Mutating a minibinder against a Dreissena polymorpha RING-type E3 ubiquitin transferase

The target was a RING-type E3 ubiquitin transferase from Dreissena polymorpha, or possibly one domain of it.

Target sequence: MSASTSRQDLCPICKEEIEISKNNWVAIQWKGVKGINEASVKRKDNLVIEAGTKVHKKCRQHYTNDKSIKSYVEKQSCSSVQKRTTRQSS

Starting minibinder: PSPLELIAELQRILEAYTRGVPLRRYIPDMRRIAADLEPYIDAEDLNRINVYARMLILAVRSKAAEPIDEIVQDLREAVEKWLAANNQ

All structures and binding effects described here, however plausible, were computed rather than measured.

The first trial made the mutations Arg54Phe/Met55Glu in the starting binder and was predicted to destabilize the complex severely. Both positions lay on the binder's third helix, where Arg54 had hydrogen-bonded to target Asn46 and rested against target Val48, and Met55 had touched target Asn37. The variant could not be placed reliably on the target, so its contacts were unknown. The starting design remained the incumbent, the best design so far and the basis for the next trial.

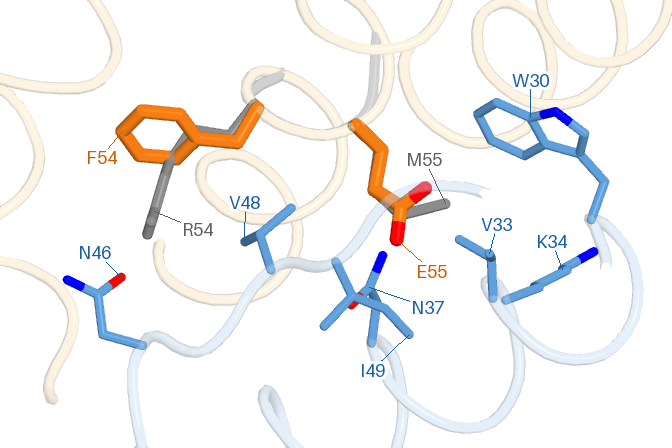
Arg54Phe/Met55Glu laid onto the starting pose, with old side chains in gray, new ones in orange and target residues, including Asn37, Asn46 and Val48, in blue. Each close-up shows one of several predicted models, with close polar atoms joined by dashes; only those that persist from model to model count as bonds in the text.

Arg48Asn/Arg54Gln also ranked far lower than the incumbent. Binder Arg48 had formed a salt bridge with target Glu38 and leaned on target Val41. Replacing two interface arginines with shorter, neutral amides plausibly cost both reach and charge pairing, but no dependable pose emerged to show this.

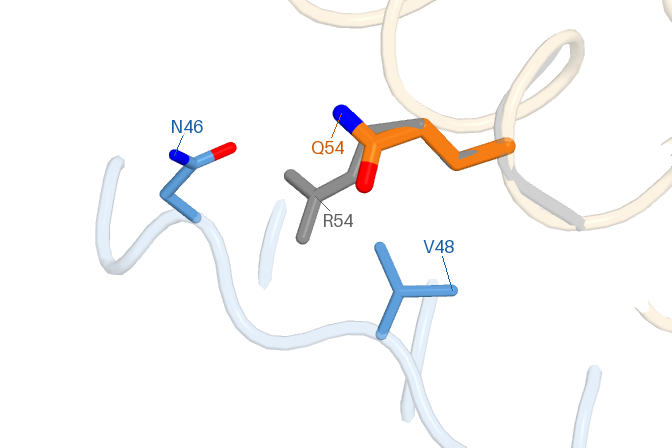
Arg54Gln laid onto the starting pose, beside target Asn46 and Val48.

With Glu38Thr/Arg54Met, computed binding stayed about level, and the incumbent was kept. The binder's own Glu38, on its second helix, had only grazed target Asn46, and threonine made no lasting contact. Met54 gave up the hydrogen bonds to target Asn46 but still lay against Val48, suggesting that a long, flexible side chain could serve here without them.

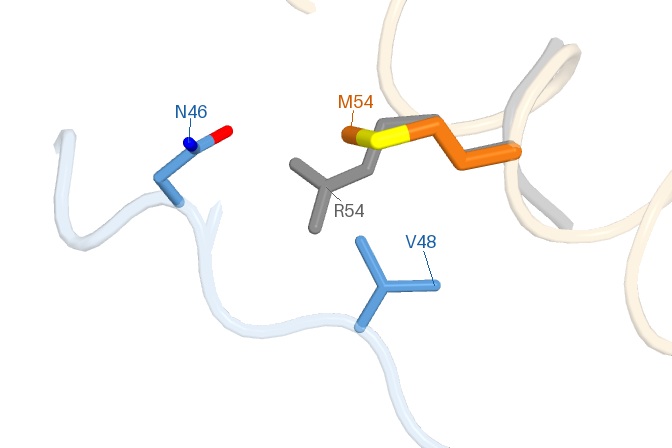
Arg54Met with target Asn46 and Val48.

The Arg54Asn/Ala59Leu variant was predicted to bind worse. Asn54 likewise kept target Val48 and lost the bonds to Asn46, while Leu59 touched target Trp30 as alanine had, and binder Ile71 gained contact with target Lys34. Short, polar asparagine may have covered the valine less well than methionine, or leucine may have crowded the tryptophan.

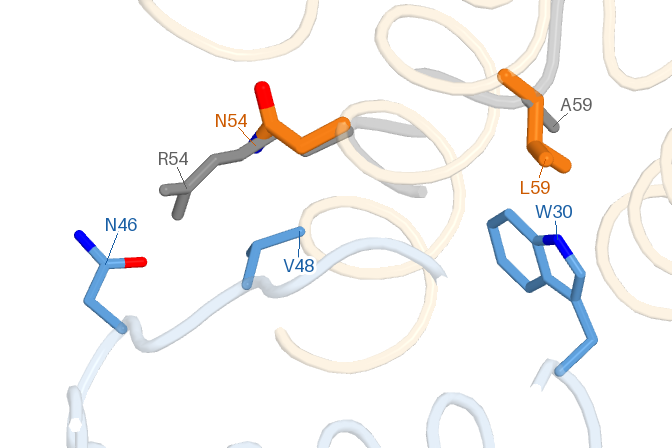
Arg54Asn/Ala59Leu with target Trp30, Asn46 and Val48.

Glu38Leu/Leu83Arg was predicted to stabilize the complex and became the new incumbent. The contacts did not explain the gain. Binder Leu38 only brushed target Asn46, like the glutamate before it, and position 83 on the fourth helix had no persistent contact with the target in either form. Both mutations made the binder's net charge more positive, so an indirect effect was possible, but neither could be credited alone.

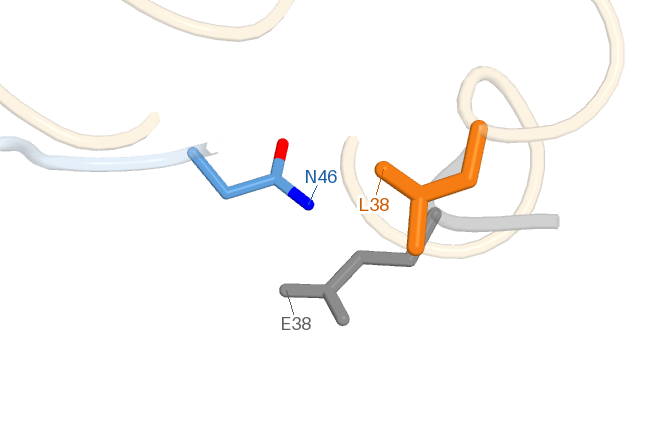
The binder's Glu38Leu mutation near target Asn46.

On this new background, Val51Asn/Arg76Ala was expected to reduce affinity. Val51, on the binder's third helix, had nestled among target Asn37, Val41 and Val48. Asparagine kept the first two and added a hydrogen bond to the backbone of target Leu47, but lost Val48. Since binder position 76 made no steady contact before or after, the loss of nonpolar packing at 51 seemed the likelier cause.

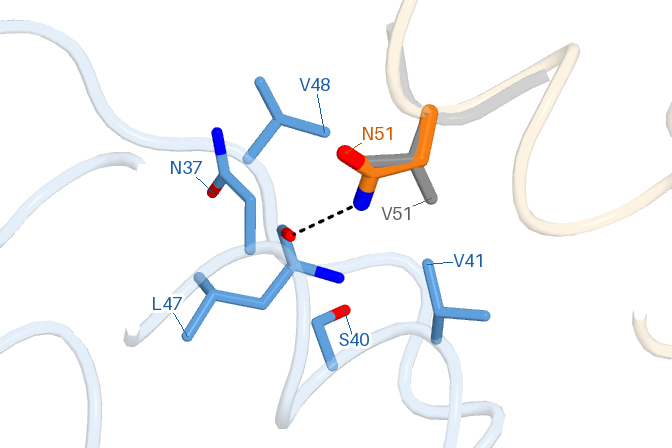
Val51Asn among target Asn37, Ser40, Val41, Leu47 and Val48.

Asp42Tyr/Val51Gln sent computed binding sharply down. In a binder loop, Asp42 had made a backbone hydrogen bond to target Lys44, which tyrosine merely skimmed. Gln51 hydrogen-bonded to target Asn37, Ser40 and the Leu47 backbone and still touched Val41, yet Val48 was lost again. A polar group must shed water to enter an interface, and the new bonds may not have repaid that cost.

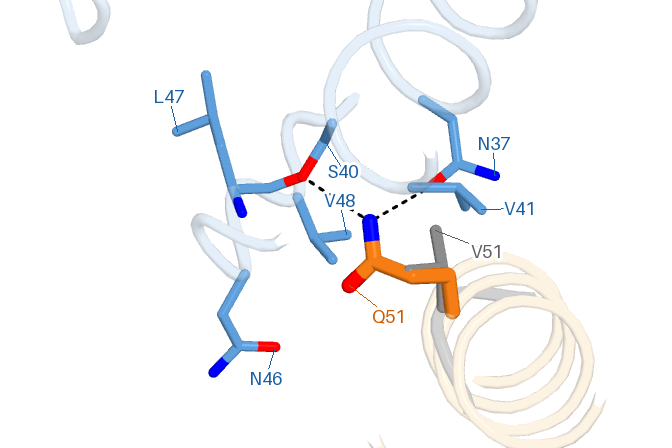
Val51Gln with nearby target residues, including Asn37, Ser40, Val41 and Leu47.

Glu66Thr/Glu70Leu ranked about the same as the incumbent and was not adopted. In the incumbent, loop residue Glu66 sat near the like charge of target Glu50, and threonine exchanged that for contact with target Trp30. On the fourth helix, Leu70 kept glutamate's packing against Trp30 but lost its hydrogen bond to that residue and its salt bridge to target Lys34. A gain and a loss may have cancelled.

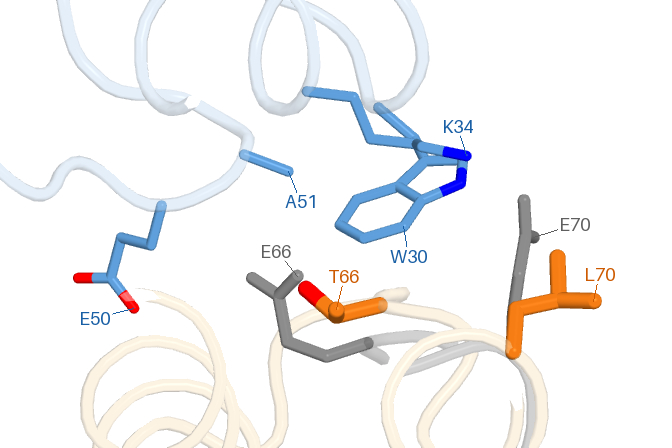
Glu66Thr/Glu70Leu with target Trp30, Lys34, Glu50 and Ala51.

Lys63Asp/Ala64Glu left predicted affinity essentially unchanged, so the incumbent stayed. Neither of these binder loop positions held a steady contact with the target in the incumbent or the variant, which probably explained why they tolerated a marked shift toward negative charge.

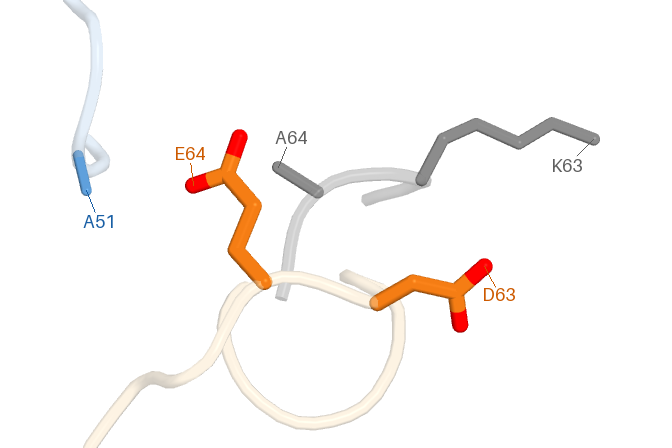
Lys63Asp/Ala64Glu with target Ala51.

The next trial, Glu44Lys/Ile71Asp, was predicted to bind far worse. Binder Glu44 had made only glancing contact with target Val41, whereas Ile71 on the fourth helix had packed against target Trp30. No trustworthy pose was found for the variant. A small, charged aspartate is a poor substitute for isoleucine against an aromatic ring, making it the stronger suspect, although the charge reversal at 44 could have contributed.

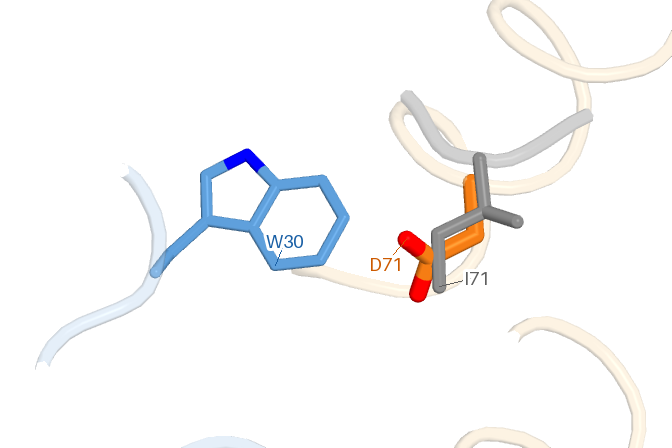
Ile71Asp laid onto the incumbent's pose, beside target Trp30.

Glu70Lys/Ile71Lys was expected to reduce affinity greatly. Lys70 put a positive charge next to target Lys34, where glutamate had formed a salt bridge, and Lys71 scarcely reached target Val33. Neither retained its contact with target Trp30, and binder Met55 lost its own contact with that ring. Repulsion and an uncovered tryptophan together offered a reasonable explanation.

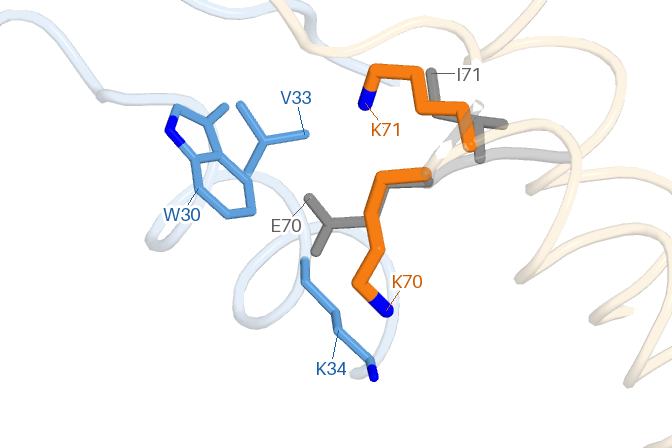
Glu70Lys/Ile71Lys with target Trp30, Val33 and Lys34.

For Asp42Tyr/Asn50Asp, computed binding hardly moved, and the incumbent stood. Tyr42 again traded the backbone hydrogen bond to target Lys44 for a faint touch, while binder position 50 only grazed target Asn46 with either side chain. The tolerance of tyrosine here pointed to Val51Gln as the main problem in the earlier pairing.

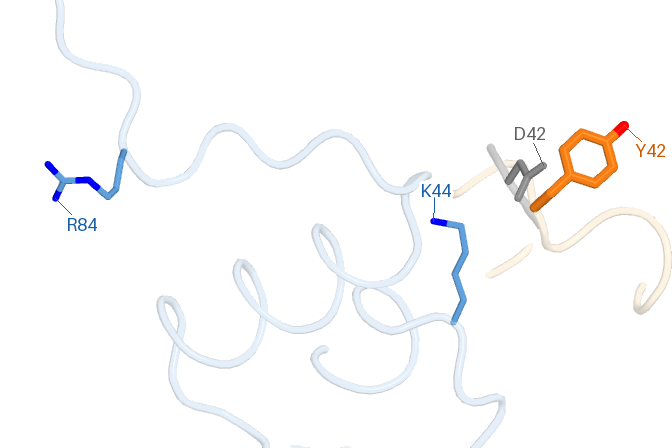
Asp42Tyr with target Lys44 and Arg84.

Asn47Glu/Glu66Asp ranked lower. Asn47, on the binder's third helix, had hydrogen-bonded to the backbone of target Val41. Glutamate lay against target Val41 and Lys44 but lost that bond, as expected if it needed the hydrogen that an amide can donate and a carboxylate cannot. Binder Asp66 no longer sat close to target Glu50, so position 47 looked the more likely source of the decline.

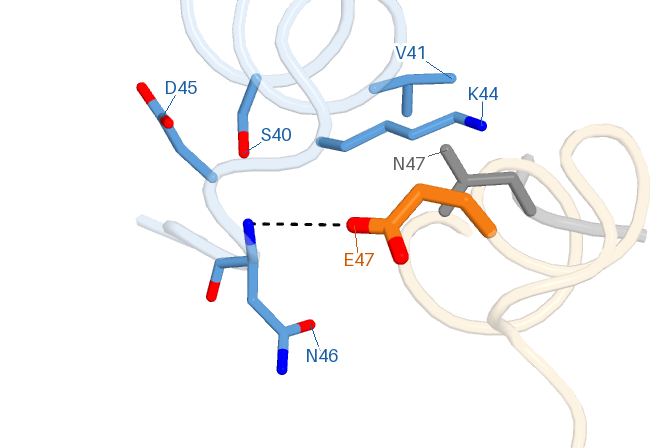
Asn47Glu with target Ser40, Val41, Lys44, Asp45 and Asn46.

Asp42Gln/Asn50Arg was expected to enhance affinity greatly, and it took over as the incumbent. Binder Arg50 formed a hydrogen bond to target Asn46, which the shorter asparagine had hardly reached. Gln42 gave up the backbone bond to target Lys44, but neighboring binder Ile41 now packed against that lysine. Binder Arg54 lost its bond to the Asn46 backbone while keeping the one to the side chain. The pair appeared to fit this target loop better, though neither mutation was tested alone.

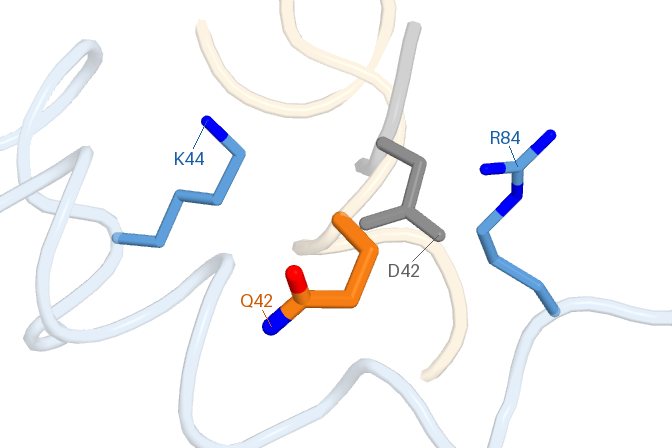
Asp42Gln with target Lys44 and Arg84.

Made on that design, Arg48Ile/Glu66Val was predicted to destabilize the complex. Ile48 preserved the packing against target Val41 but could not form the salt bridge to target Glu38. Binder Val66 settled against target Trp30, which glutamate had only brushed. That added contact apparently did not make up for the lost charge pair.

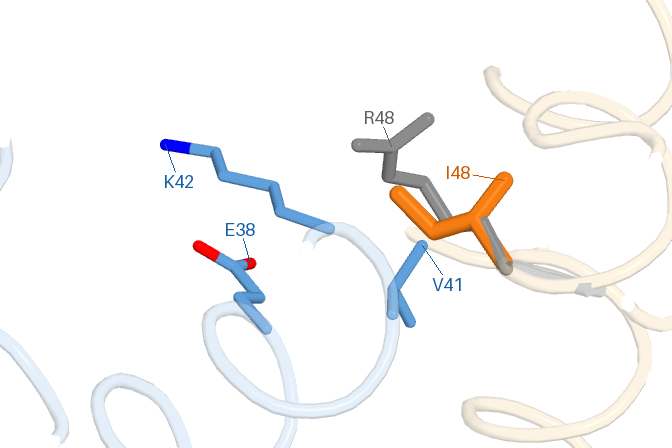
Arg48Ile with target Glu38, Val41 and Lys42.

With Arg50Phe/Met55Val, computed binding went down steeply. Phe50 rested on target Asn46 without arginine's hydrogen bond, and binder Ile41 lost its hold on target Lys44. Val55 still touched target Trp30 and Asn37, as methionine had. The contacts therefore implicated position 50, although valine is shorter than methionine and less suited to a helix, so it may have shared the blame.

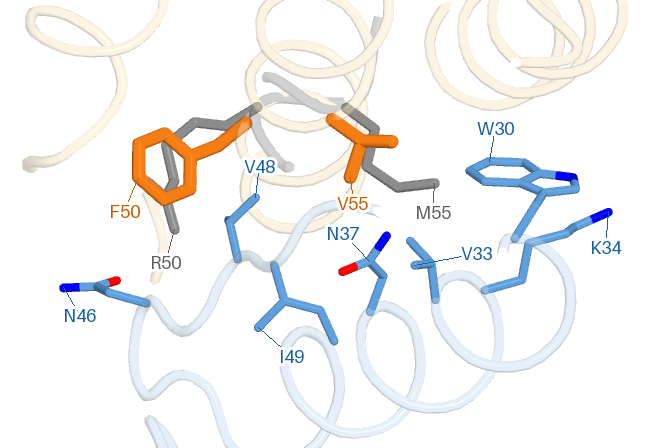
Arg50Phe/Met55Val with target residues including Trp30, Asn37 and Asn46.

Arg48Glu/Arg54Asn was predicted to bind worse. The new side chains still met target Val41 and Val48, respectively, but the salt bridge to target Glu38 and the hydrogen bond to target Asn46 were gone. Every replacement of binder Arg48 had now coincided with a decline, as had both uses of Asn54, so either could have been responsible.

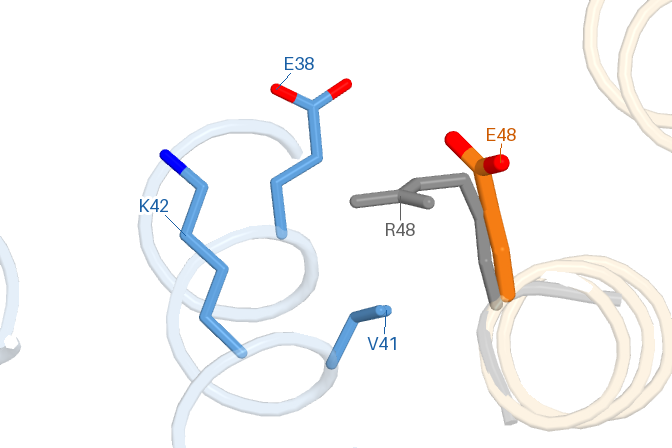
Arg48Glu with target Glu38, Val41 and Lys42.

Arg50Tyr/Asp74Asn ranked far lower than the incumbent. Tyr50 made only slight contact with target Asn46, and binder Ile41 again came away from target Lys44, hinting that Arg50 helped support that packing. On the fourth helix, neutral Asn74 lost aspartate's salt bridge and merely brushed target Lys34. Losses at two separate parts of the interface probably added up.

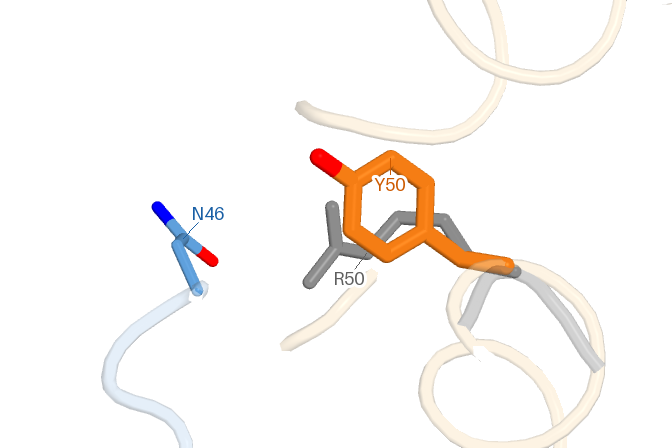
Arg50Tyr beside target Asn46.

The best design overall carried Glu38Leu/Asp42Gln/Asn50Arg/Leu83Arg. It was predicted to bind far better than the starting design, and its interface was modelled with confidence.

Final minibinder: PSPLELIAELQRILEAYTRGVPLRRYIPDMRRIAADLLPYIQAEDLNRIRVYARMLILAVRSKAAEPIDEIVQDLREAVEKWRAANNQ

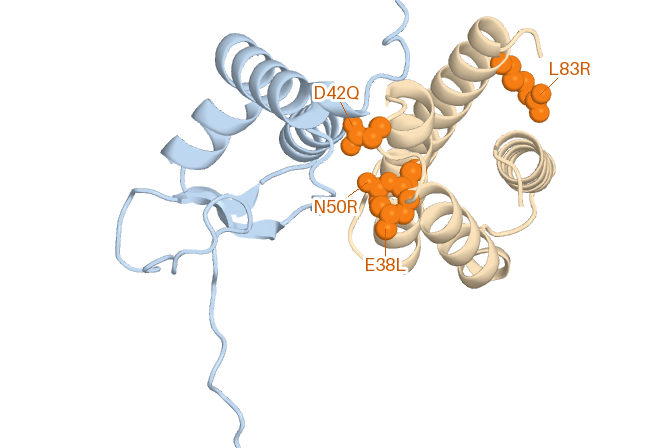
The whole final complex, with the target in pale blue, the binder in pale orange and side chains that differ from the start as orange spheres.

The predictions favored a binder whose third helix combined a nonpolar center with polar contacts around it. Position 51 did best as a compact valine among target Asn37, Val41 and Val48. Around it, the preferred residues were an arginine at 48 to pair with target Glu38, an asparagine at 47 to bond to the target Val41 backbone, and a long side chain at 54, arginine or methionine, to cover target Val48. Arg50, bonded to target Asn46, came with the largest gain alongside Gln42, with binder Ile41 packing against the same target loop. Binder Tyr52 and Leu58 contacted target Glu38 and Glu50, respectively, but were never varied, and the Leu38/Arg83 pair helped for reasons the contacts left open.

At the patch formed by target Trp30 and Lys34, the predictions favored nonpolar cover for the tryptophan from binder Met55, Pro67 and Ile71, with acidic partners for the lysine at binder positions 74 and, less strictly, 70. Because mutations came in pairs, the warnings were inferences: on the binder, avoid polar amides at 51, aromatic rings at 50, charge at 71, a positive charge at 70, and the loss of Arg48 or Asp74.